Nanobody edits against a Bacteroidales DUF2442 domain

A tryptophan sits in a loop of the target, a DUF2442 domain-containing protein from Bacteroidales, flanked by a phenylalanine and an alanine. This loop and the nearby helices form the site covered by the starting nanobody. All structures and binding effects described here are predicted by computation, and none has been measured.

Target sequence: MLKVTDVEYMGDYSLLCQFSDGKKKYVNLEPLLKYPMFAELKDKSLFTQFGLDGTIFWANGADIAPEFLYDKGTDYPPIAASLACSQGDCPPVSMQGRPQCF

Starting nanobody: QVQLQESGGGLVQAGGSLRLSCAASGTIENIRSMGWYRQAPGKEREFVAAINWKGLILYADSVKGRFTISRDNAKNTVYLQMNSLKPEDTAVYYCAVSMRADGYGPLERYWGQGTQVTVSS

Modelled complex:
């Protein structure tokens, strides 16, 4: 069963999630803010006060299924060189740990 | 169906304290979160504090350090201890619970009738 095992706040409404299969994914949660329970978390001081217990949850009762985070997320660190090719730098052969271009 | 009974509001001078209570009864098994919201005249209802079923606590920045939320699980009651009250805290305070009606449905919010808190300068 897929679980979130670690979460780091990455600024704005983005989280870096680690999953039970060992993968890490960068997830932008801003699209969820249109839903009423998540709209309360538009205040970033509230958004950053999440808990972790297999899922990500907040004290107001909002939570997020791990499968949603996995499907919406992008790999981190980037595994494939083609990740950056749409608008930004194409990755050099020795790329490490740099921000994604979009 | 859940019923919420709020109490503890009133008039207090700035710097004073009040303690709000909200007792939940009826269909309480599926409560995921209990908390407090407030609405001042001419403003939108705003979040104050909440505590969820795992004991995670959340405060709005405007009340952090002055207000304390707690829960008595045996009584299904949430409390809001409000210290160092300011005129800006004047509002109707609403108890709210979040729950899934059958344990699997969408998360829904249920509201109390509200209790007035007035802080005079």
């Amino acid at each position: 069963m897929l679980k979130v095992t670690d979460v780091e706040y990455m600024g704005d409404y983005s989280l870096l999630c680690q999953f039970s299969d060992g993968k890490k994914k960068y997830v932008n949660l801003e699209p969820l803010l249109k839903y009423p329970m998540f709209a309360e978390l538009k205040d970033k001081s509230l958004f950053t006060q999440f808990g972790l217990d297999g899922t990500i949850f907040w004290a107001n009762g909002a939570d997020i299924a791990p499968e949603f985070l996995y499907d919406k997320g992008t790999d981190y660190p980037p595994i494939a060189a083609s990740l950056a090719c749409s608008q930004g730098d194409c990755p050099p052969v020795s790329m490490q740990g740099r921000p994604q271009c979009f | 169906q859940v019923q919420l009974q709020e109490s503890g509001g009133g008039l207090v001078q700035a710097g004073g304290s009040l303690r709000l209570s909200c007792a939940a009864s009826g269909t309480i098994e599926n409560i995921r979160s209990m908390g407090w919201y407030r609405q001042a005249p001419g403003k939108e209802r705003e979040f104050v504090a909440a505590i969820n079923w795992k004991g995670l606590i959340l405060y709005a920045d405007s009340v952090k350090g002055r207000f304390t939320i707690s829960r008595d699980n045996a009584k299904n009651t949430v409390y809001l201890q409000m210290n160092s009250l300011k005129p800006e805290d004047t509002a109707v305070y609403y108890c709210a619970v979040s729950m899934r009606a059958d344990g699997y449905g969408p998360l829904e919010r249920y509201w109390g009738q509200g209790t007035q808190v007035t802080v005079s300068s």

Residues are numbered sequentially along each chain, not by an antibody scheme. Each round edits the nanobody, starting from the best design so far.

Round 1. N52D changes a CDR2 asparagine that rests against the target's Phe57 and Ala59 and hydrogen-bonds to the backbone of Trp58. The edit is predicted to be neutral and is not kept. Aspartate preserves the packing but loses the hydrogen bond, and binder Leu58 slips off target Ala59. Shape may matter more here than that bond.

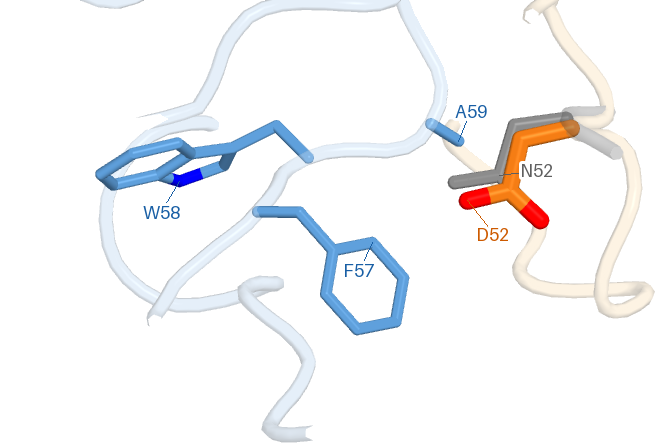
N52D beside target Phe57, Trp58 and Ala59, with the old side chain gray, the new one orange and target residues blue. Only one of the repeated predictions is pictured each time, with dashes for its possible hydrogen bonds; some don't hold up in repeat predictions, and the text doesn't count them.

Round 2. S33G removes a CDR1 hydroxyl from a residue that hydrogen-bonds to the backbone of target Ala59 and lies against Asn60. The modelled interaction gets weaker, with no reliable pose. The serine probably helps seat this version of the binder.

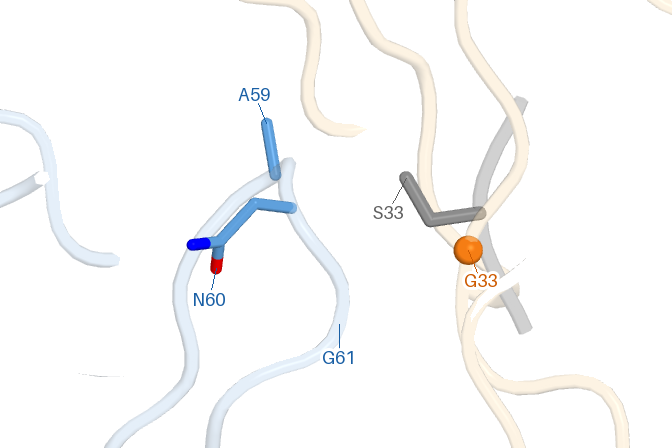
S33G with target Ala59, Asn60 and Gly61.

Round 3. S33T adds a methyl group to that serine, while L58H replaces a CDR2 leucine touching the target's Leu46, Gln49 and Ala59. The pair ranks far lower, and its placement is uncertain. Crowding at 33 or a polar ring on a partly hydrophobic patch could be responsible.

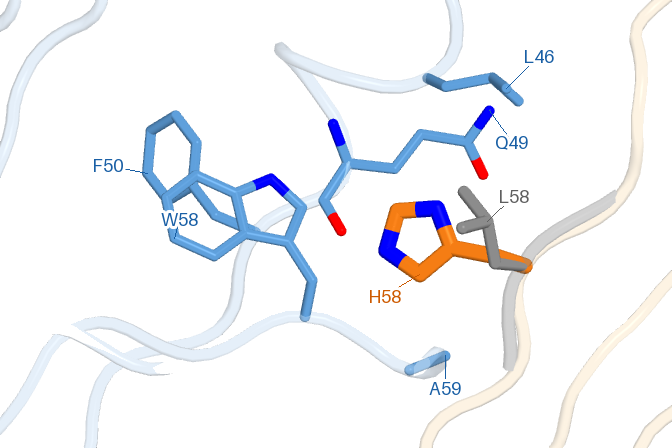
L58H laid onto the earlier pose, with target Leu46, Gln49, Phe50, Trp58 and Ala59.

Round 4. S33R and N52G change both residues that hydrogen-bond to the target backbone at Trp58 and Ala59. Together they are expected to reduce affinity greatly, and no dependable pose emerges. Arginine may be too large, and glycine leaves no side chain to meet target Phe57.

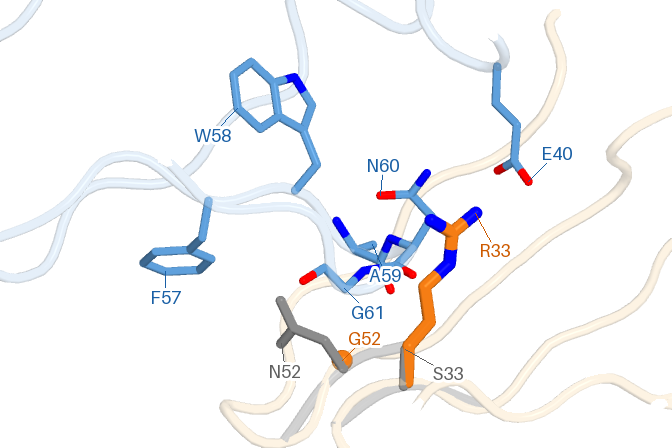
S33R and N52G laid onto the earlier pose, near target Glu40 and Phe57 through Gly61.

Round 5. Y59W enlarges a CDR2 residue whose backbone hydrogen-bonds to target Gln49. The prediction hardly moves, so tyrosine stays. The bond persists, as suits a main-chain contact, and binder Leu58 gains a touch on target Asn60 without evident benefit.

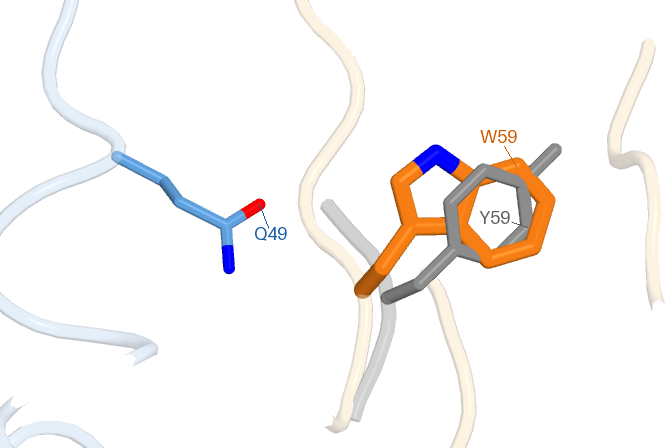
Y59W next to target Gln49.

Round 6. R109H replaces a CDR3 arginine that lies along target Met37 and forms a salt bridge with Glu40. The variant comes out behind in the prediction and cannot be placed reliably. Histidine, shorter and mostly uncharged, is probably a poor partner for the glutamate.

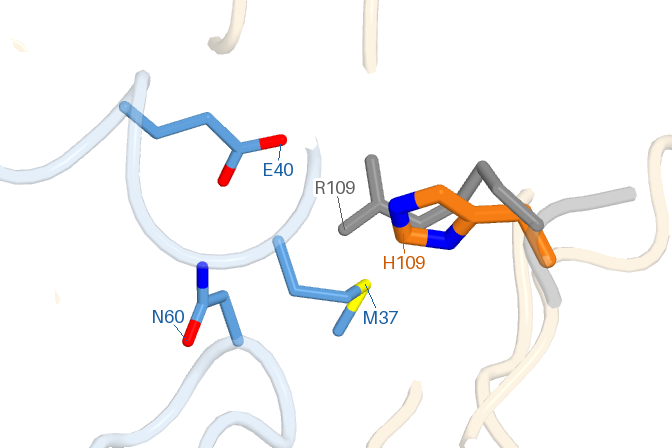
R109H with target Met37, Glu40 and Asn60.

Round 7. L58I reshapes the leucine facing target Leu46, Gln49 and Ala59, and R109L removes the charge paired with Glu40. The modelled interaction gets much weaker, leaving the pose in doubt. A forfeited salt bridge would fit round 6, although isoleucine's branching near the backbone may contribute.

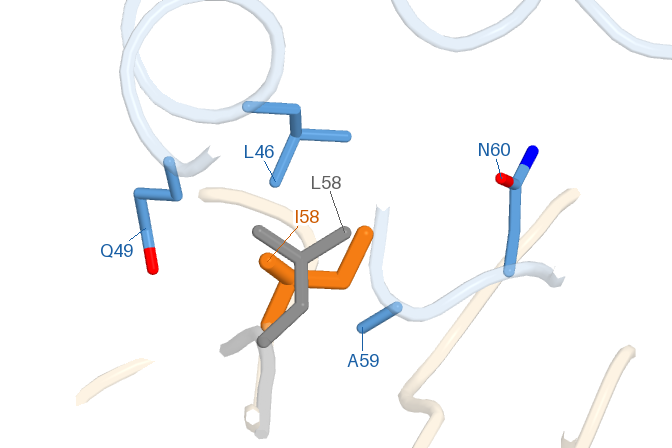
L58I with target Leu46, Gln49, Ala59 and Asn60.

Round 8. R100Y alters a CDR3 arginine that only grazes target Asp63. It is predicted to be deleterious, and the pose is unresolved. So slight a contact does not explain the result, though longer-range charge attraction might.

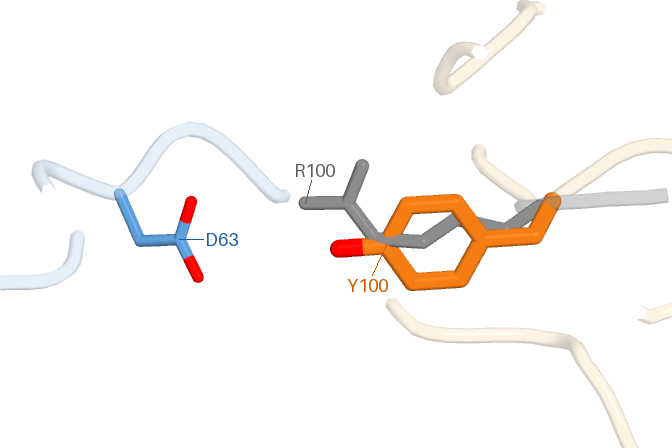
R100Y near target Asp63.

Round 9. S33N enlarges the serine at target Ala59 and Asn60, and L58T shortens the leucine at Leu46, Gln49 and Ala59. This design falls far behind in the prediction, without a trustworthy pose. As in round 3, extra bulk at 33 is confounded with added polarity at 58.

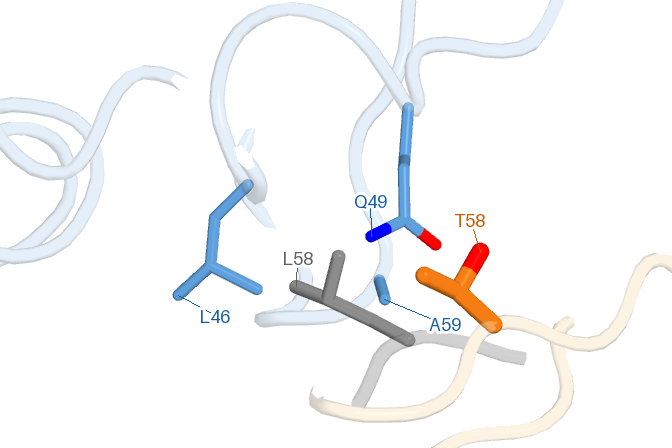
L58T with target Leu46, Gln49 and Ala59.

Round 10. N52D returns at target Phe57, Trp58 and Ala59, joined by K54R, at a CDR2 lysine that touches Phe57 and forms a salt bridge with Asp53. The pair is expected to enhance affinity, and both edits enter the best design so far. Arg54 keeps the lysine's contacts, while Asp52 again packs without the hydrogen bond. Binder Arg32 loses its salt bridge to target Asp63, and binder Leu58 leaves target Ala59.

Since N52D alone was neutral, arginine is the likelier source of the gain, perhaps because its flat, charged end suits both a carboxylate and an aromatic ring. It may still depend on Asp52.

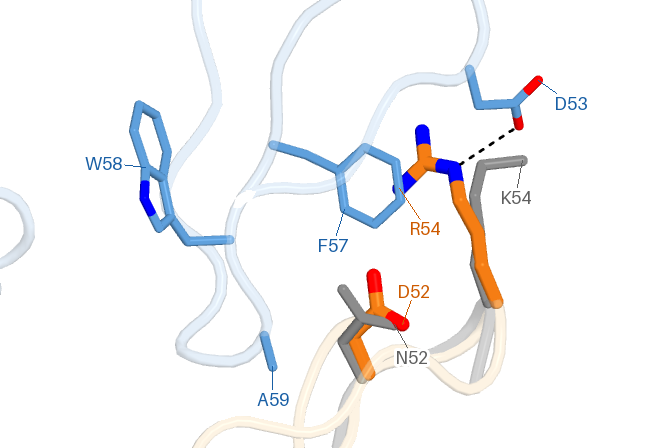
N52D and K54R with target Asp53, Phe57, Trp58 and Ala59.

Round 11. L56D puts a charge in place of a CDR2 leucine covering target Phe57, Trp58 and Ala59, and L58V trims the leucine at Leu46 and Gln49. The combination is predicted to be strongly deleterious, with no credible pose. Burying a carboxylate against aromatic residues is likely costly, and valine offers less reach.

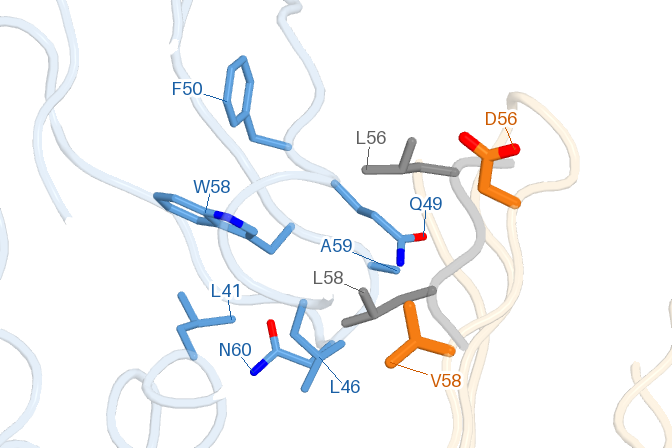
L56D and L58V with target Leu41, Leu46, Gln49, Phe50, Trp58, Ala59 and Asn60.

Round 12. L58M changes only the leucine touching target Leu46 and Gln49. The modelled interaction gets much stronger, and methionine joins the best design so far. It holds those contacts and extends to target Leu41, Trp58 and Asn60, although binder Arg109 loses a hydrogen bond to the Asn60 backbone. A long, flexible, unbranched side chain apparently reaches hydrophobic surface that leucine cannot.

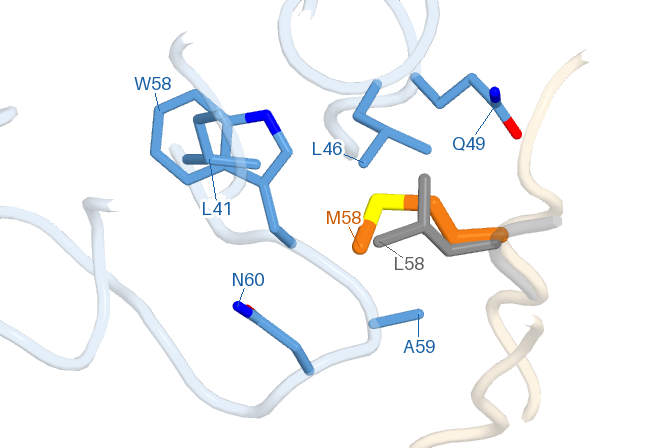
L58M among target Leu41, Leu46, Gln49, Trp58, Ala59 and Asn60.

Round 13. R109D reverses the charge of the arginine at target Met37 and Glu40. The variant ranks far lower and has no settled pose. Aspartate would repel the glutamate, which plausibly explains a larger setback than histidine caused.

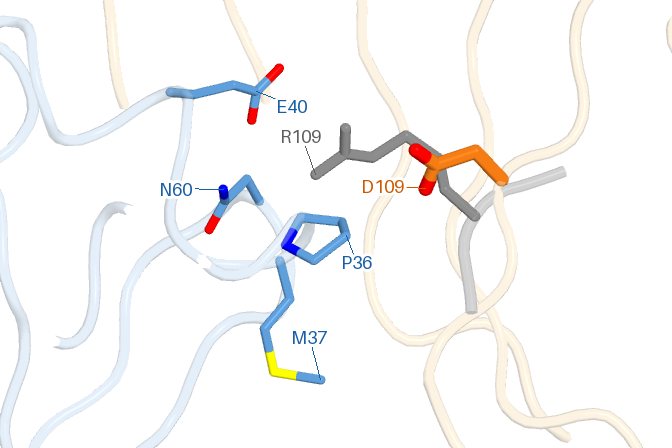
R109D with target Pro36, Met37, Glu40 and Asn60.

Round 14. S33G again removes the serine at target Ala59 and Asn60, now with D102R at a CDR3 position lacking steady target contact. The design comes out level in the prediction, and neither edit is kept. Gly33 just brushes target Ala59, and Arg102 finds no lasting partner. The improved CDR2 may cushion the loss seen in round 2, or the charge change may offset it.

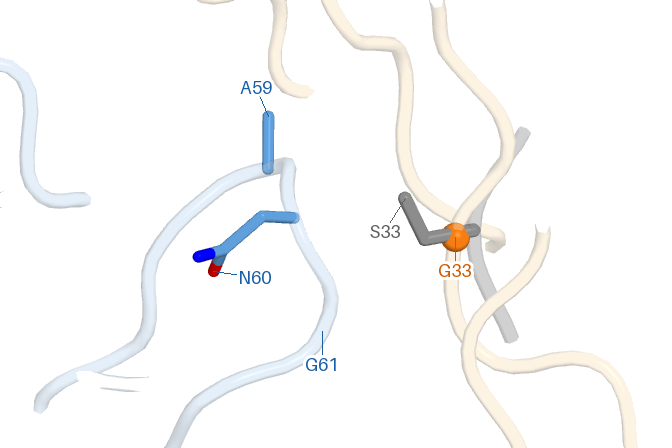
S33G beside target Ala59, Asn60 and Gly61.

Round 15. S33L places a bulky hydrophobic group where serine meets the target's Ala59 backbone and Asn60. It is expected to reduce affinity sharply, and the pose becomes unreliable. This single edit supports the idea that position 33 has little room, consistent with the threonine, arginine and asparagine variants.

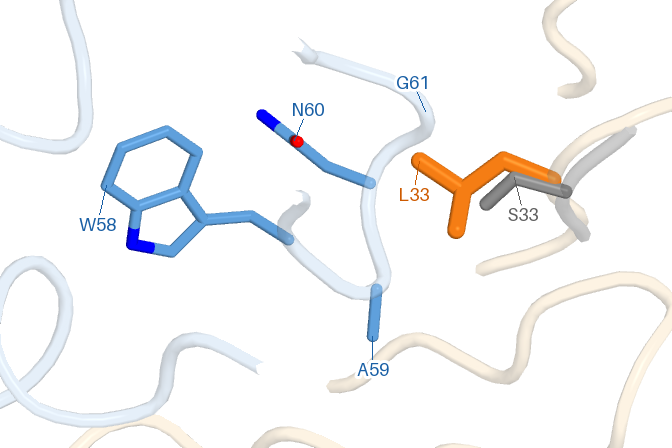
S33L laid onto the earlier pose, with target Trp58, Ala59, Asn60 and Gly61.

Round 16. S33G, at target Ala59 and Asn60, is paired with P106I, at a CDR3 proline with no sustained target contact. The pair ranks lower. Glycine again makes only glancing contact with target Ala59, and isoleucine adds nothing steady. Contacts do not explain the difference from round 14; proline may help shape the loop.

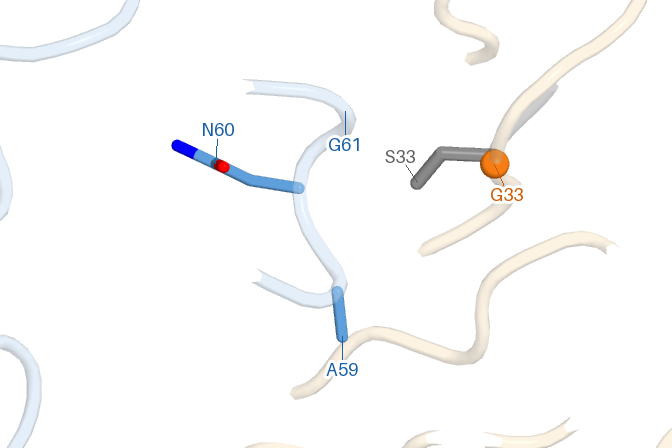
S33G near target Ala59, Asn60 and Gly61.

Round 17. A50K lengthens a CDR2 alanine resting on target Ala59, and S98D replaces a CDR3 serine hydrogen-bonded to the Asn60 backbone. The modelled interaction weakens, and the binder adopts a different pose. Lys50 now bonds to the target's Asn60 backbone, while Asp98 lies against Met37. The original arrangement may not accommodate these larger, charged residues.

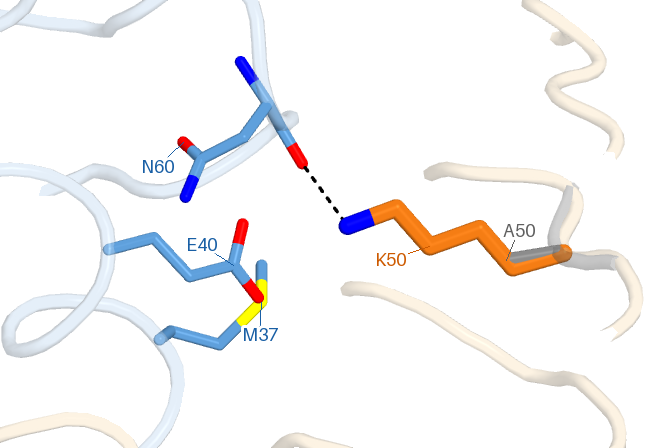
A50K with target Met37, Glu40 and Asn60, the old binder laid onto the new pose.

Round 18. D52M replaces the aspartate against target Phe57 and Ala59, and L56N makes polar the leucine now spanning Gly51, Phe57, Trp58 and Ala59. The variant comes out far behind in the prediction. Met52 keeps its position's contacts, but Asn56 retains only target Phe57, and the pose shifts. Binder Met58 trades target Leu41 and Asn60 for Phe57 and Ala59, binder Phe47 gains Ala59, and binder Arg54 leaves Phe57. Lost hydrophobic cover at 56 would fit round 11, though methionine's bulk could also drive the shift.

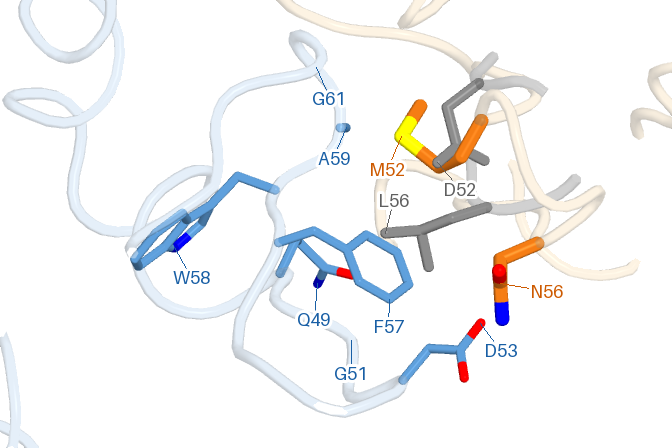
D52M and L56N with target Gln49, Gly51, Asp53, Phe57, Trp58, Ala59 and Gly61.

The best design overall comes from round 12 and carries N52D, K54R and L58M. It ranks far above the start, with a confidently predicted interface.

Final nanobody: QVQLQESGGGLVQAGGSLRLSCAASGTIENIRSMGWYRQAPGKEREFVAAIDWRGLIMYADSVKGRFTISRDNAKNTVYLQMNSLKPEDTAVYYCAVSMRADGYGPLERYWGQGTQVTVSS

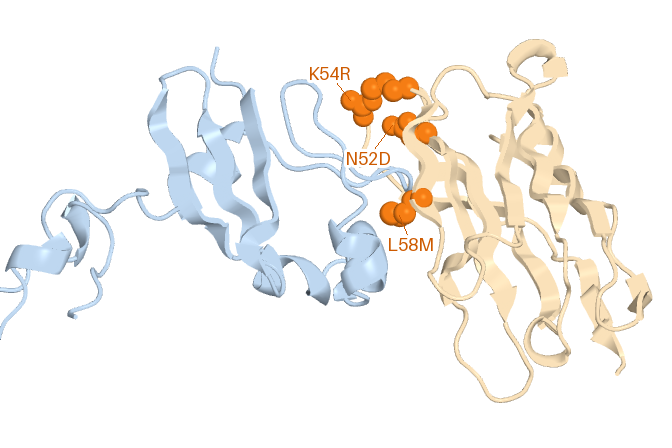
The final complex, with the target pale blue, the binder pale orange and side chains that differ from the start as orange spheres.

The predictions favor hydrophobic cover of the target's Phe57 to Ala59 stretch and the neighboring Leu41 and Leu46. Methionine at binder position 58 is the clearest gain, and leucine at 56 appears worth keeping. They also favor arginines at 54 and 109, paired with target Asp53 and Glu40, and at 100 for less obvious reasons. Position 52 accepts asparagine or aspartate, while small residues suit 33, preferably serine, and probably 50 and 98. Framework Tyr37 and Phe47 of the binder contact target Glu40 and Leu46, and CDR3 Leu107 meets Met37 and Gly61, though none of these is varied.

The predictions argue against bulk at 33 and against removing or reversing the charge at 109. Polar residues at 56 and shorter, polar or beta-branched ones at 58 also look unfavorable, but that evidence comes only from paired edits.